Nanobody edits against a bacterial RNA-binding S4 domain-containing protein

Target, a bacterial RNA-binding S4 domain-containing protein: MSVRIDKFVWFTRLAKTRSIATEQVKKGKVKLNGVSVKPAREVKEGDEIGIVKHTSVFTYKVKALLNNRVGAKLVEDYLIDTTNPEELEKYKTYQTAQSAYRHRGTGKPSKKDRRELDAFLKRKF

Starting nanobody, numbered sequentially along the chain: QVQLQESGGGLVQAGGSLRLSCAASGTTLSTNTVGWYRQAPGKQREWVAGINSGGSTSYADFVKGRFTISRDNAKNTVFLQMNSLKPEDTAVYYCNRFILTIDDVYAPWGKGTQVTVSS

Co-folded model of the target and the binder:
């Protein structure tokens, strides 16, 4: 079985749509064994997929190949999460800061609120 | 169905130690990144430590080498060894595994395990 990387990313729910998967690969937001590739590049078992989200890099080893998009509960049958845990911490910190920002006010962020969020995100996280 | 169960909490004096356990059913923790989190009353849940499938670990700055995360794959269990405990470590501790996709596939949060550090 052969699977293009853009389809594989879509099938394993690392991208919301096939079009987004293809675009993310083209933009270099998806890495295969550490390098950018064309969307048609085929993946094989044991390959490492890197997904860039915001400033964090999530990595997965291909555990098995598939030929269709699977439900969220089945994703772990095809991927092994090899992400450096520090990358996860950075991403969760970003999500927490964004949520706290939305809960501070009535919907219009002040200049100070935006400056505080930006400063928070620029700290080591 | 994925279920995570935290245990090992309790009351301990400052300077003491506790070992927390995170046991899983319905998933294999060895193929997932697992994190420990904590939540003190009135505060947001915060990340404490993480371990990936390859055994690489990372820690929040506020634990500064006092805590050690580890995994026993044969028991499908992740541990948090907490040494040199301080009153500010008092919180409910949770574990969770996830695969970070567009759906953020997390296990449901468990009840956690209470850690109380007296001065």
């Amino acid at each position: 079985m052969s699977v293009r990387i853009d389809k594989f990313v879509w099938f394993t729910r690392l991208a919301k749509t096939r079009s987004i998967a293809t675009e993310q690969v083209k933009k270099g937001k998806v890495k295969l064994n550490g390098v950018s590739v064309k969307p048609a590049r085929e993946v094989k078992e044991g390959d490492e997929i890197g997904i860039v989200k915001h400033t964090s890099v999530f990595t997965y080893k291909v555990k098995a190949l598939l030929n269709n998009r699977v439900g969220a509960k089945l994703v772990e049958d095809y991927l092994i999460d090899t992400t450096n845990p520090e990358e996860l911490e950075k991403y969760k910190t970003y999500q927490t800061a964004q949520s706290a920002y939305r809960h501070r006010g009535t919907g219009k962020p002040s200049k100070k609120d935006r400056r505080e969020l930006d400063a928070f995100l620029k700290r080591k996280f | 169905q994925v279920q995570l169960q935290e245990s090992g909490g309790g009351l301990v004096q400052a300077g003491g130690s506790l070992r927390l356990s995170c046991a899983a059913s319905g998933t294999t923790l060895s193929t997932n990144t697992v994190g420990w989190y904590r939540q003190a009353p009135g505060k947001q849940r915060e990340w404490v430590a993480g371990i990936n499938s390859g055994g690489s670990t990372s820690y929040a700055d506020f634990v500064k080498g006092r805590f050690t995360i580890s995994r026993d794959n044969a028991k499908n269990t992740v541990f948090l060894q907490m040494n040199s405990l301080k009153p500010e470590d008092t919180a409910v501790y949770y574990c969770n595994r996830f695969i970070l996709t567009i759906d953020d596939v997390y296990a449901p949060w468990g009840k956690g395990t209470q850690v109380t550090v007296s001065s």

All structures and effects on binding here are computed rather than measured, and may be mistaken.

1. The candidate changes Thr31 to Ile in CDR1, where the threonine rests on target Ile80 and shares a backbone hydrogen bond with target Asp81. When you put this edit into the binder, predicted affinity falls, and the starting design stays the reference. The candidate has no reliable modelled placement, so contacts cannot explain the loss.

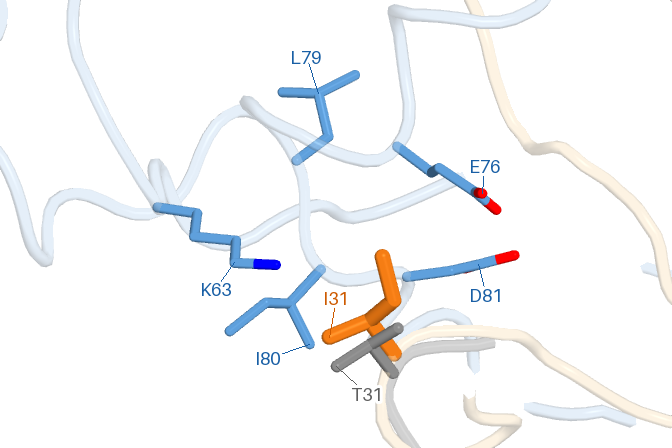
Thr31 to Ile overlaid on the reference pose, with the old side chain gray, the new one orange and target residues, including Glu76, Ile80 and Asp81, blue. Throughout, dashed lines are the polar contacts of just the one model drawn; some don't hold up in repeat predictions, and the text doesn't count them.

2. Ser58 to Leu enlarges a CDR2 residue lying against target Pro85 and Glu86. The edit is predicted to render the binder far less potent at binding. No dependable pose emerges; there may be too little room for leucine at the start of this target helix.

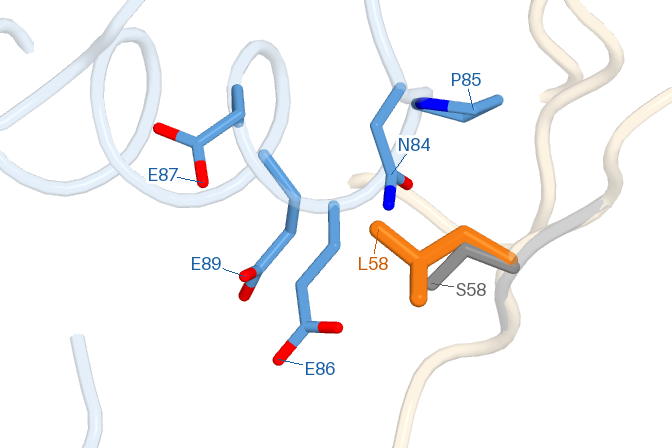
Ser58 to Leu, overlaid on the reference pose near target Pro85 and Glu86.

3. This candidate combines Ser58 to Val with the CDR3 edits Phe98 to Val, Ile99 to Thr and Ile102 to Val. Ser58 touches target Pro85 and Glu86, Phe98 target Leu88, Ile99 target Val75 and Glu76, and Ile102 target Arg13, Ala15 and Lys16. On this prediction, the set would make binding much weaker. The placement is uncertain. Trimming hydrophobic side chains may cost packing, but no single edit can be blamed.

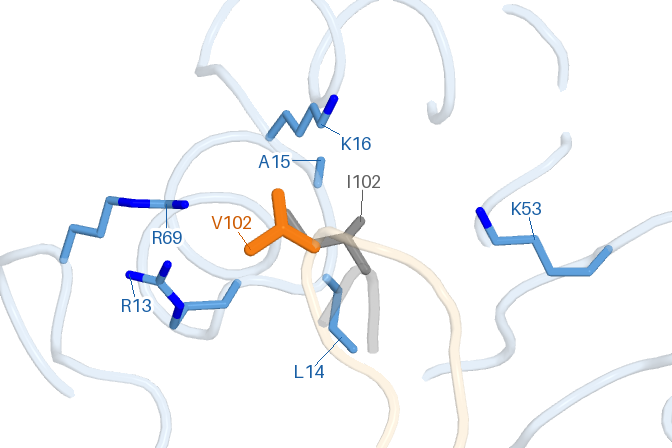
Ile102 to Val, with target Arg13, Ala15 and Lys16.

4. The edits are Gly50 to Ser and Ser56 to Asn in CDR2, plus Arg97 to Thr and Tyr106 to Leu in CDR3. Gly50 and Ser56 graze target Pro85, Arg97 forms a salt bridge with target Glu76, and Tyr106 leans on target Lys92. With these in the binder, predicted affinity drops sharply. No clear binding mode results, and removing the salt bridge is only one possible cause.

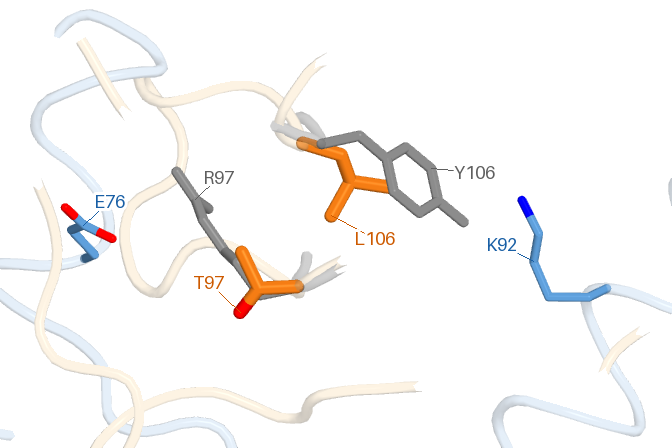
Tyr106 to Leu and Arg97 to Thr, overlaid on the reference pose near target Glu76 and Lys92.

5. Ile99 to Arg and Leu100 to Ile alter neighbours in CDR3. Ile99 touches target Val75 and Glu76, while Leu100 lies against target Phe58 and Tyr91, its backbone bonded to target Tyr60. The pair renders the binder more potent in predicted binding and is carried forward. Arg99 takes over the salt bridge to target Glu76 from Arg97, and binder Asn32 gains a hydrogen bond to that glutamate. Ile100 keeps the backbone bond and meets target Lys53 and Phe58. Better pairing with the acidic side chain plausibly helps, though neither edit is tested alone.

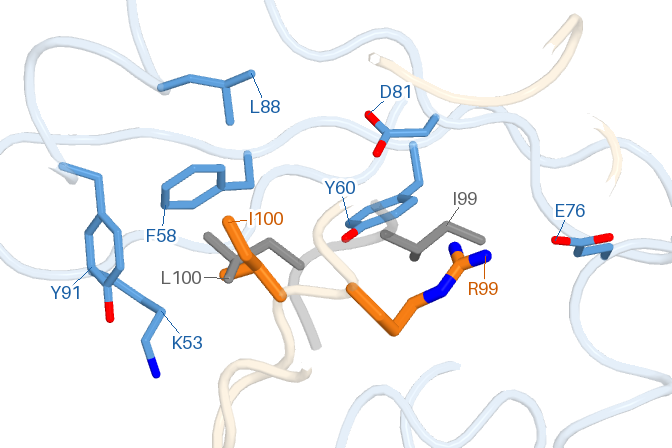
Ile99 to Arg and Leu100 to Ile, with target Lys53, Phe58, Tyr60 and Glu76.

6. Thr31 to Ile and Thr33 to Val in CDR1 accompany Ile102 to Val and Tyr106 to Ser. Thr31 contacts target Ile80 and Asp81; Thr33 hydrogen-bonds to target Asp81 and Thr83 and touches Leu88. Ile102 sits among target residues including Leu14, Ala15 and Val30, and Tyr106 has no lasting partner. On this prediction, the set would make binding stronger, and it becomes the reference. In a shifted pose, Ile31 adds contact with target Glu76, Val33 fits against target Asp81, Thr83, Pro85 and Leu88, and Val102 pairs backbones with target Arg13. Binder Tyr37 and Phe98 also reach target Lys92. Since Thr31 to Ile alone fares worse in the starting design, its effect probably depends on its surroundings.

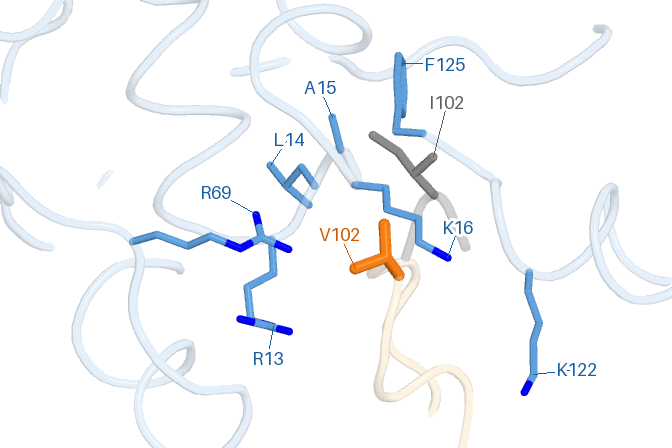
Ile102 to Val near target Arg13, Ala15 and Lys16, with the earlier binder overlaid on the new pose.

7. Ser58 to Ala comes with Ile100 to Lys. Ser58 touches target Glu86, and Ile100 nestles among target Lys53, Phe58, Leu88 and Tyr91. When you put both into the binder, computed affinity falls. The pose moves, Ala58 meets target Pro85 and Glu86, and binder Tyr37 loses its bond to target Lys92. Lys100 lies close to target Lys53, so charge repulsion may contribute.

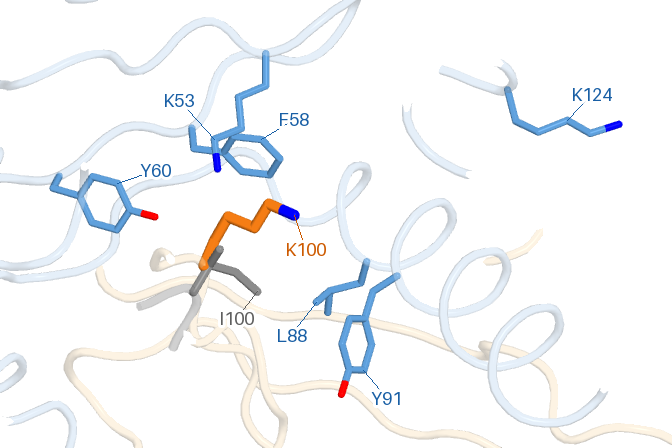
Ile100 to Lys, with target Lys53, Phe58 and Tyr60.

8. Binder Ile51 to Trp replaces a CDR2 residue that only brushes target Pro85. The edit is expected to render the binder far less potent at binding. Trp51 gains no real contact, and binder Asn52 loses its packing against that proline. The large ring may disturb the loop from within.

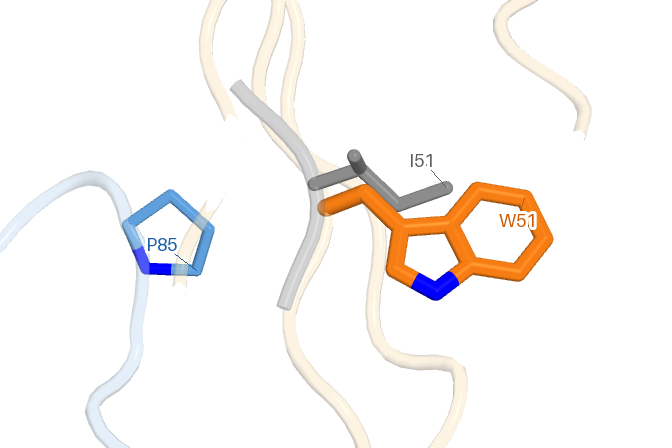
Binder Ile51 to Trp, with target Pro85.

9. Ile31 to Trp enlarges the side chain resting on target Glu76 and Ile80. On this prediction, it would make binding much weaker. Trp31 keeps target Ile80 and the backbone bond to Asp81 but trades Glu76 for Lys63. Binder Thr28 also loses its backbone bond to target Glu76, suggesting that the ring loosens CDR1's hold there.

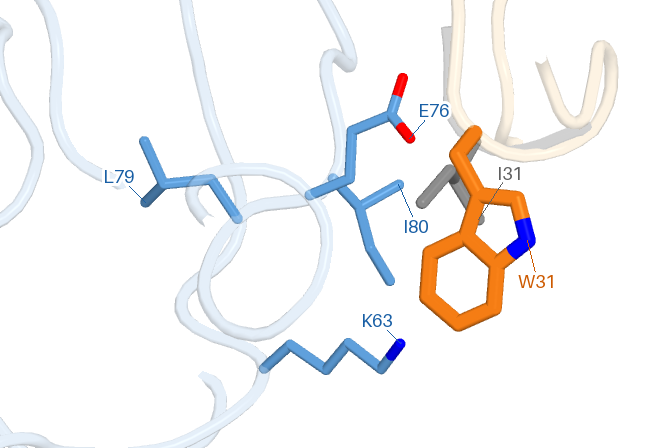
Ile31 to Trp, with target Lys63, Glu76 and Ile80.

10. Ser53 to Phe replaces a CDR2 hydroxyl that hydrogen-bonds to the backbone of target Asp81. With this edit in the binder, modelled affinity falls. Phe53 lies against target Ile80 and Thr82, packing that apparently does not repay the lost bond.

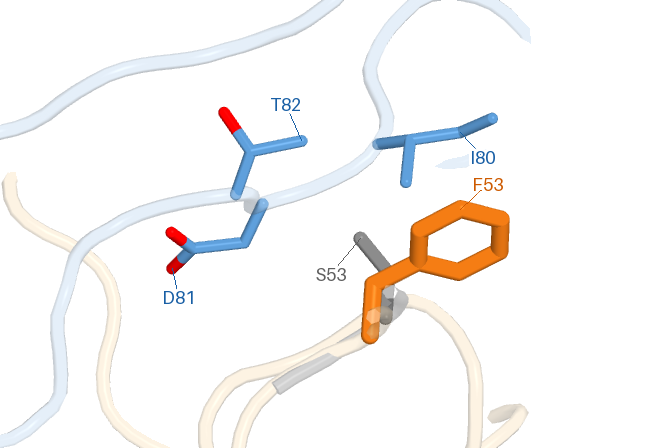
Ser53 to Phe, with target Ile80, Asp81 and Thr82.

11. The candidate carries Ile31 to Thr, Ile51 to Phe, Asn52 to Thr and Ile100 to Leu. In the reference, Ile31 touches target Glu76 and Ile80, Ile51 skims target Pro85, Asn52 bonds to the backbone of target Thr82 and Thr83, and Ile100 occupies the patch around target Phe58. Together the edits are predicted to render the binder far less potent at binding. The complex cannot be modelled reliably. Threonine may fail to reach asparagine's partners, but its effect is not isolated.

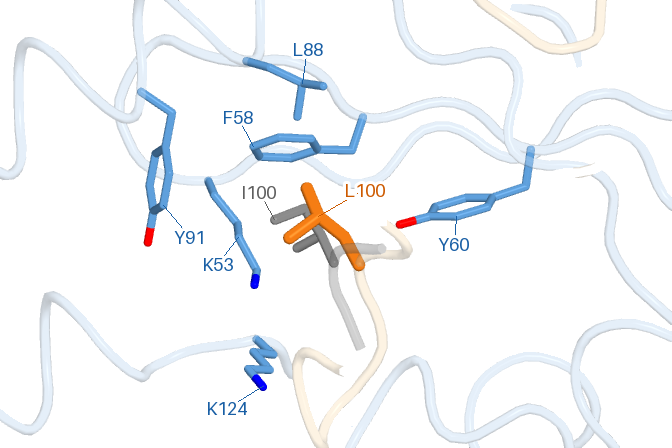
Ile100 to Leu, with target Lys53, Phe58 and Tyr91.

12. Asn52 to Thr, Ser58 to Ile, Ile100 to Pro and Val102 to Asp come together. Asn52 bonds to target Thr82 and Thr83, Ser58 touches target Glu86, and the backbones of Ile100 and Val102 bond to target Tyr60 and Arg13 respectively. On this prediction, binding would be much weaker. No trustworthy pose remains, perhaps because several hydrogen-bonding sites are disturbed at once.

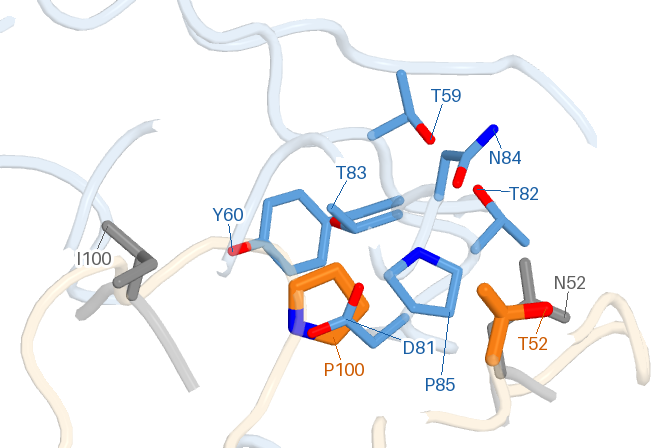
Ile100 to Pro and Asn52 to Thr, overlaid on the reference pose near target Tyr60, Thr82 and Thr83.

13. Ile100 to Asn is paired with Val102 to Ile. Ile100 covers the target's Phe58 patch, and Val102 lies along target Arg13, Ala15 and Lys16. When you put these into the binder, predicted affinity falls steeply. The placement is unresolved. Earlier references accommodate Ile102, so a polar residue at 100 is the likelier, though unproven, cause.

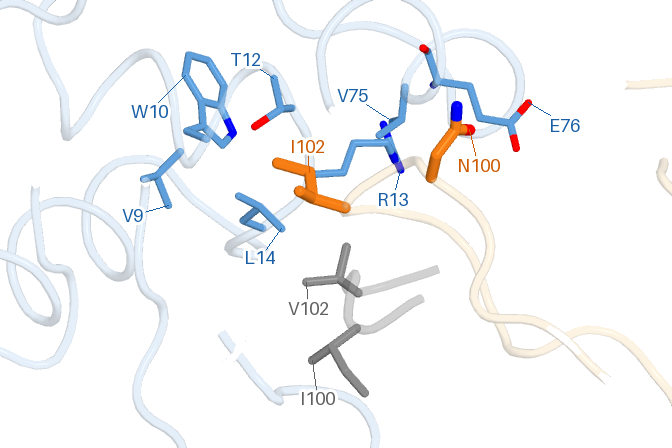
Ile100 to Asn and Val102 to Ile, overlaid on the reference pose with target Arg13, Leu14 and Val75.

14. The edits are Thr28 to Val, Val33 to Ile, Ser53 to Pro and Ser58 to Ala. Thr28 in CDR1 bonds through its backbone to target Glu76, Val33 contacts target Asp81, Thr83, Pro85 and Leu88, Ser53 bonds to target Asp81, and Ser58 touches target Glu86. The set renders the binder less potent in computed binding. The pose shifts: Val28 has no stable contact, Ile33 misses target Leu88, Pro53 touches target Ile80 and Asp81 without the hydrogen bond, and Ala58 adds target Pro85. The lost bonds may outweigh the new packing.

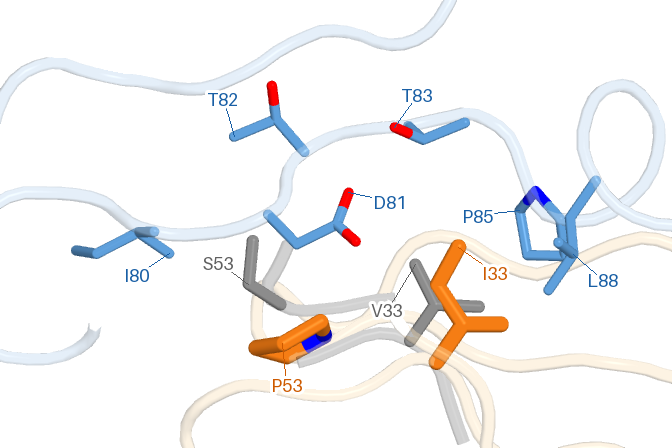
Val33 to Ile and Ser53 to Pro, with target Ile80, Asp81, Thr83 and Leu88.

15. Ile100 to Phe places a ring where isoleucine meets target Lys53, Phe58, Leu88 and Tyr91. On this prediction, it would make binding weaker. Phe100 retains the backbone bond to target Tyr60 and those neighbours except Leu88. Shape appears to matter here as well as hydrophobicity.

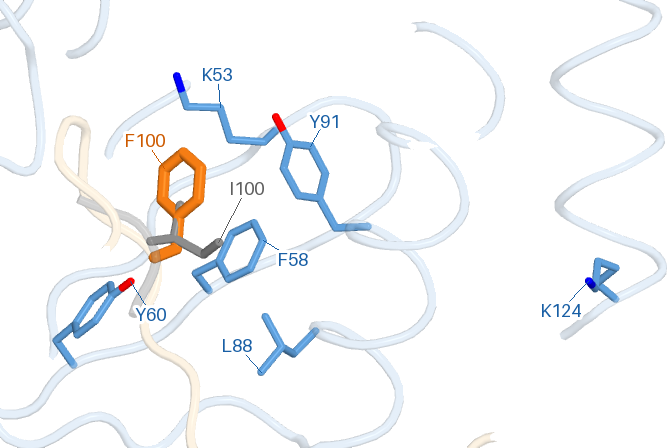
Ile100 to Phe, with target Phe58, Leu88 and Tyr91.

16. Val105 to Trp enlarges a CDR3 residue with no consistent target contact. When you put it into the binder, predicted affinity rises, and the candidate becomes the reference. Trp105 lies against Leu88, Tyr91 and Lys92 on one face of a target helix. Binder Ile100 gives up target Leu88 and gains packing with target Leu14, Ile51 and Tyr60. The broad ring probably helps by covering the helix while Ile100 settles among other nonpolar side chains.

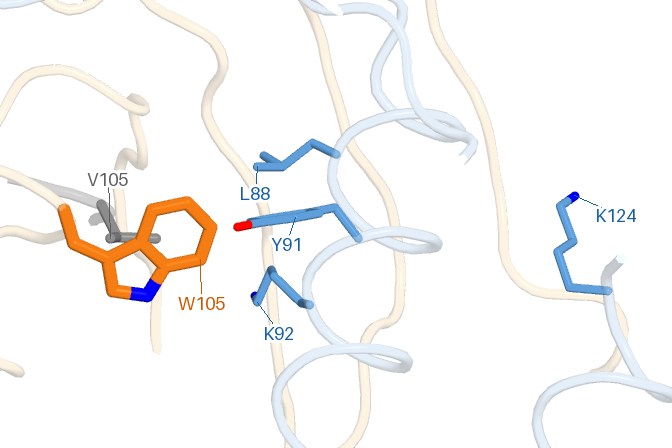
Val105 to Trp, with target Leu88, Tyr91 and Lys92.

17. Ile100 to Pro replaces the residue now touching target Leu14, Ile51, Lys53, Phe58 and Tyr60. The edit is predicted to render the binder far less potent at binding. Pro100 only grazes target Tyr60, without the backbone bond. Binder Val102 loses a bond to target Arg13, while Asp104 and Trp105 lose target Ala72 and Leu88 respectively. Proline lacks an amide hydrogen and restricts the backbone, which likely distorts CDR3.

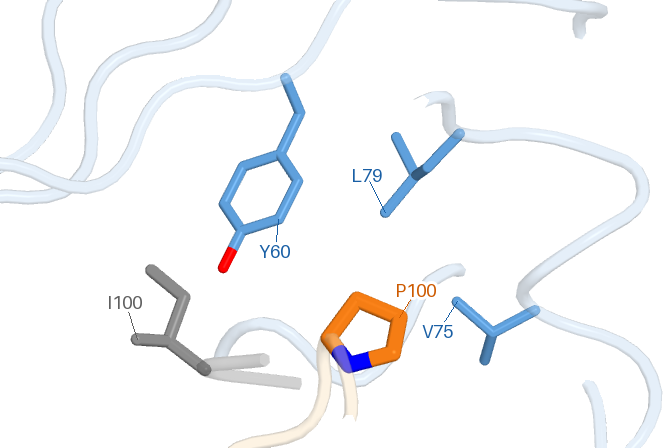
Ile100 to Pro near target Tyr60, Val75 and Leu79, with the earlier binder overlaid on the new pose.

The best design is candidate 16, predicted to bind far better than the start and with a confidently modelled interface. It carries Thr31 to Ile, Thr33 to Val, Ile99 to Arg, Leu100 to Ile, Ile102 to Val, Val105 to Trp and Tyr106 to Ser.

Final sequence: QVQLQESGGGLVQAGGSLRLSCAASGTTLSINVVGWYRQAPGKQREWVAGINSGGSTSYADFVKGRFTISRDNAKNTVFLQMNSLKPEDTAVYYCNRFRITVDDWSAPWGKGTQVTVSS

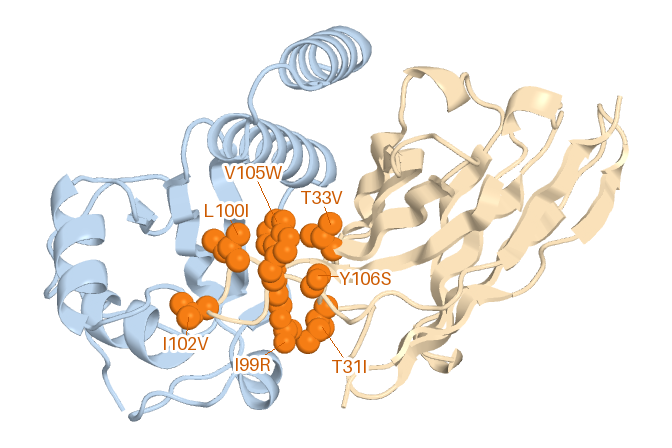
The final complex, with the target pale blue, the binder pale orange and side chains that differ from the start as orange spheres.

The predictions favor a CDR3 with a branched hydrophobic residue at 100, preferably isoleucine, against target Phe58 and Tyr60, and a broad aromatic at 105 across target Leu88, Tyr91 and Lys92. Trp105 is the only gain traced to a single edit. Within combinations, they favor positively charged Arg99 opposite target Glu76, aliphatic Ile31 and Val33 along the target's Ile80 to Leu88 stretch, and Val102 pairing backbones with target Arg13, which also forms a salt bridge with binder Asp103.

In CDR2, the predictions favor small polar residues: Asn52 and Ser53 to bond with the target backbone from Asp81 to Thr83, and Ser58 beside target Glu86. They disfavor tryptophan at binder positions 31 and 51, phenylalanine at 53 and 100, leucine at 58 and proline at 100. Lysine and asparagine at 100 also look unfavorable, though each appears only alongside another edit.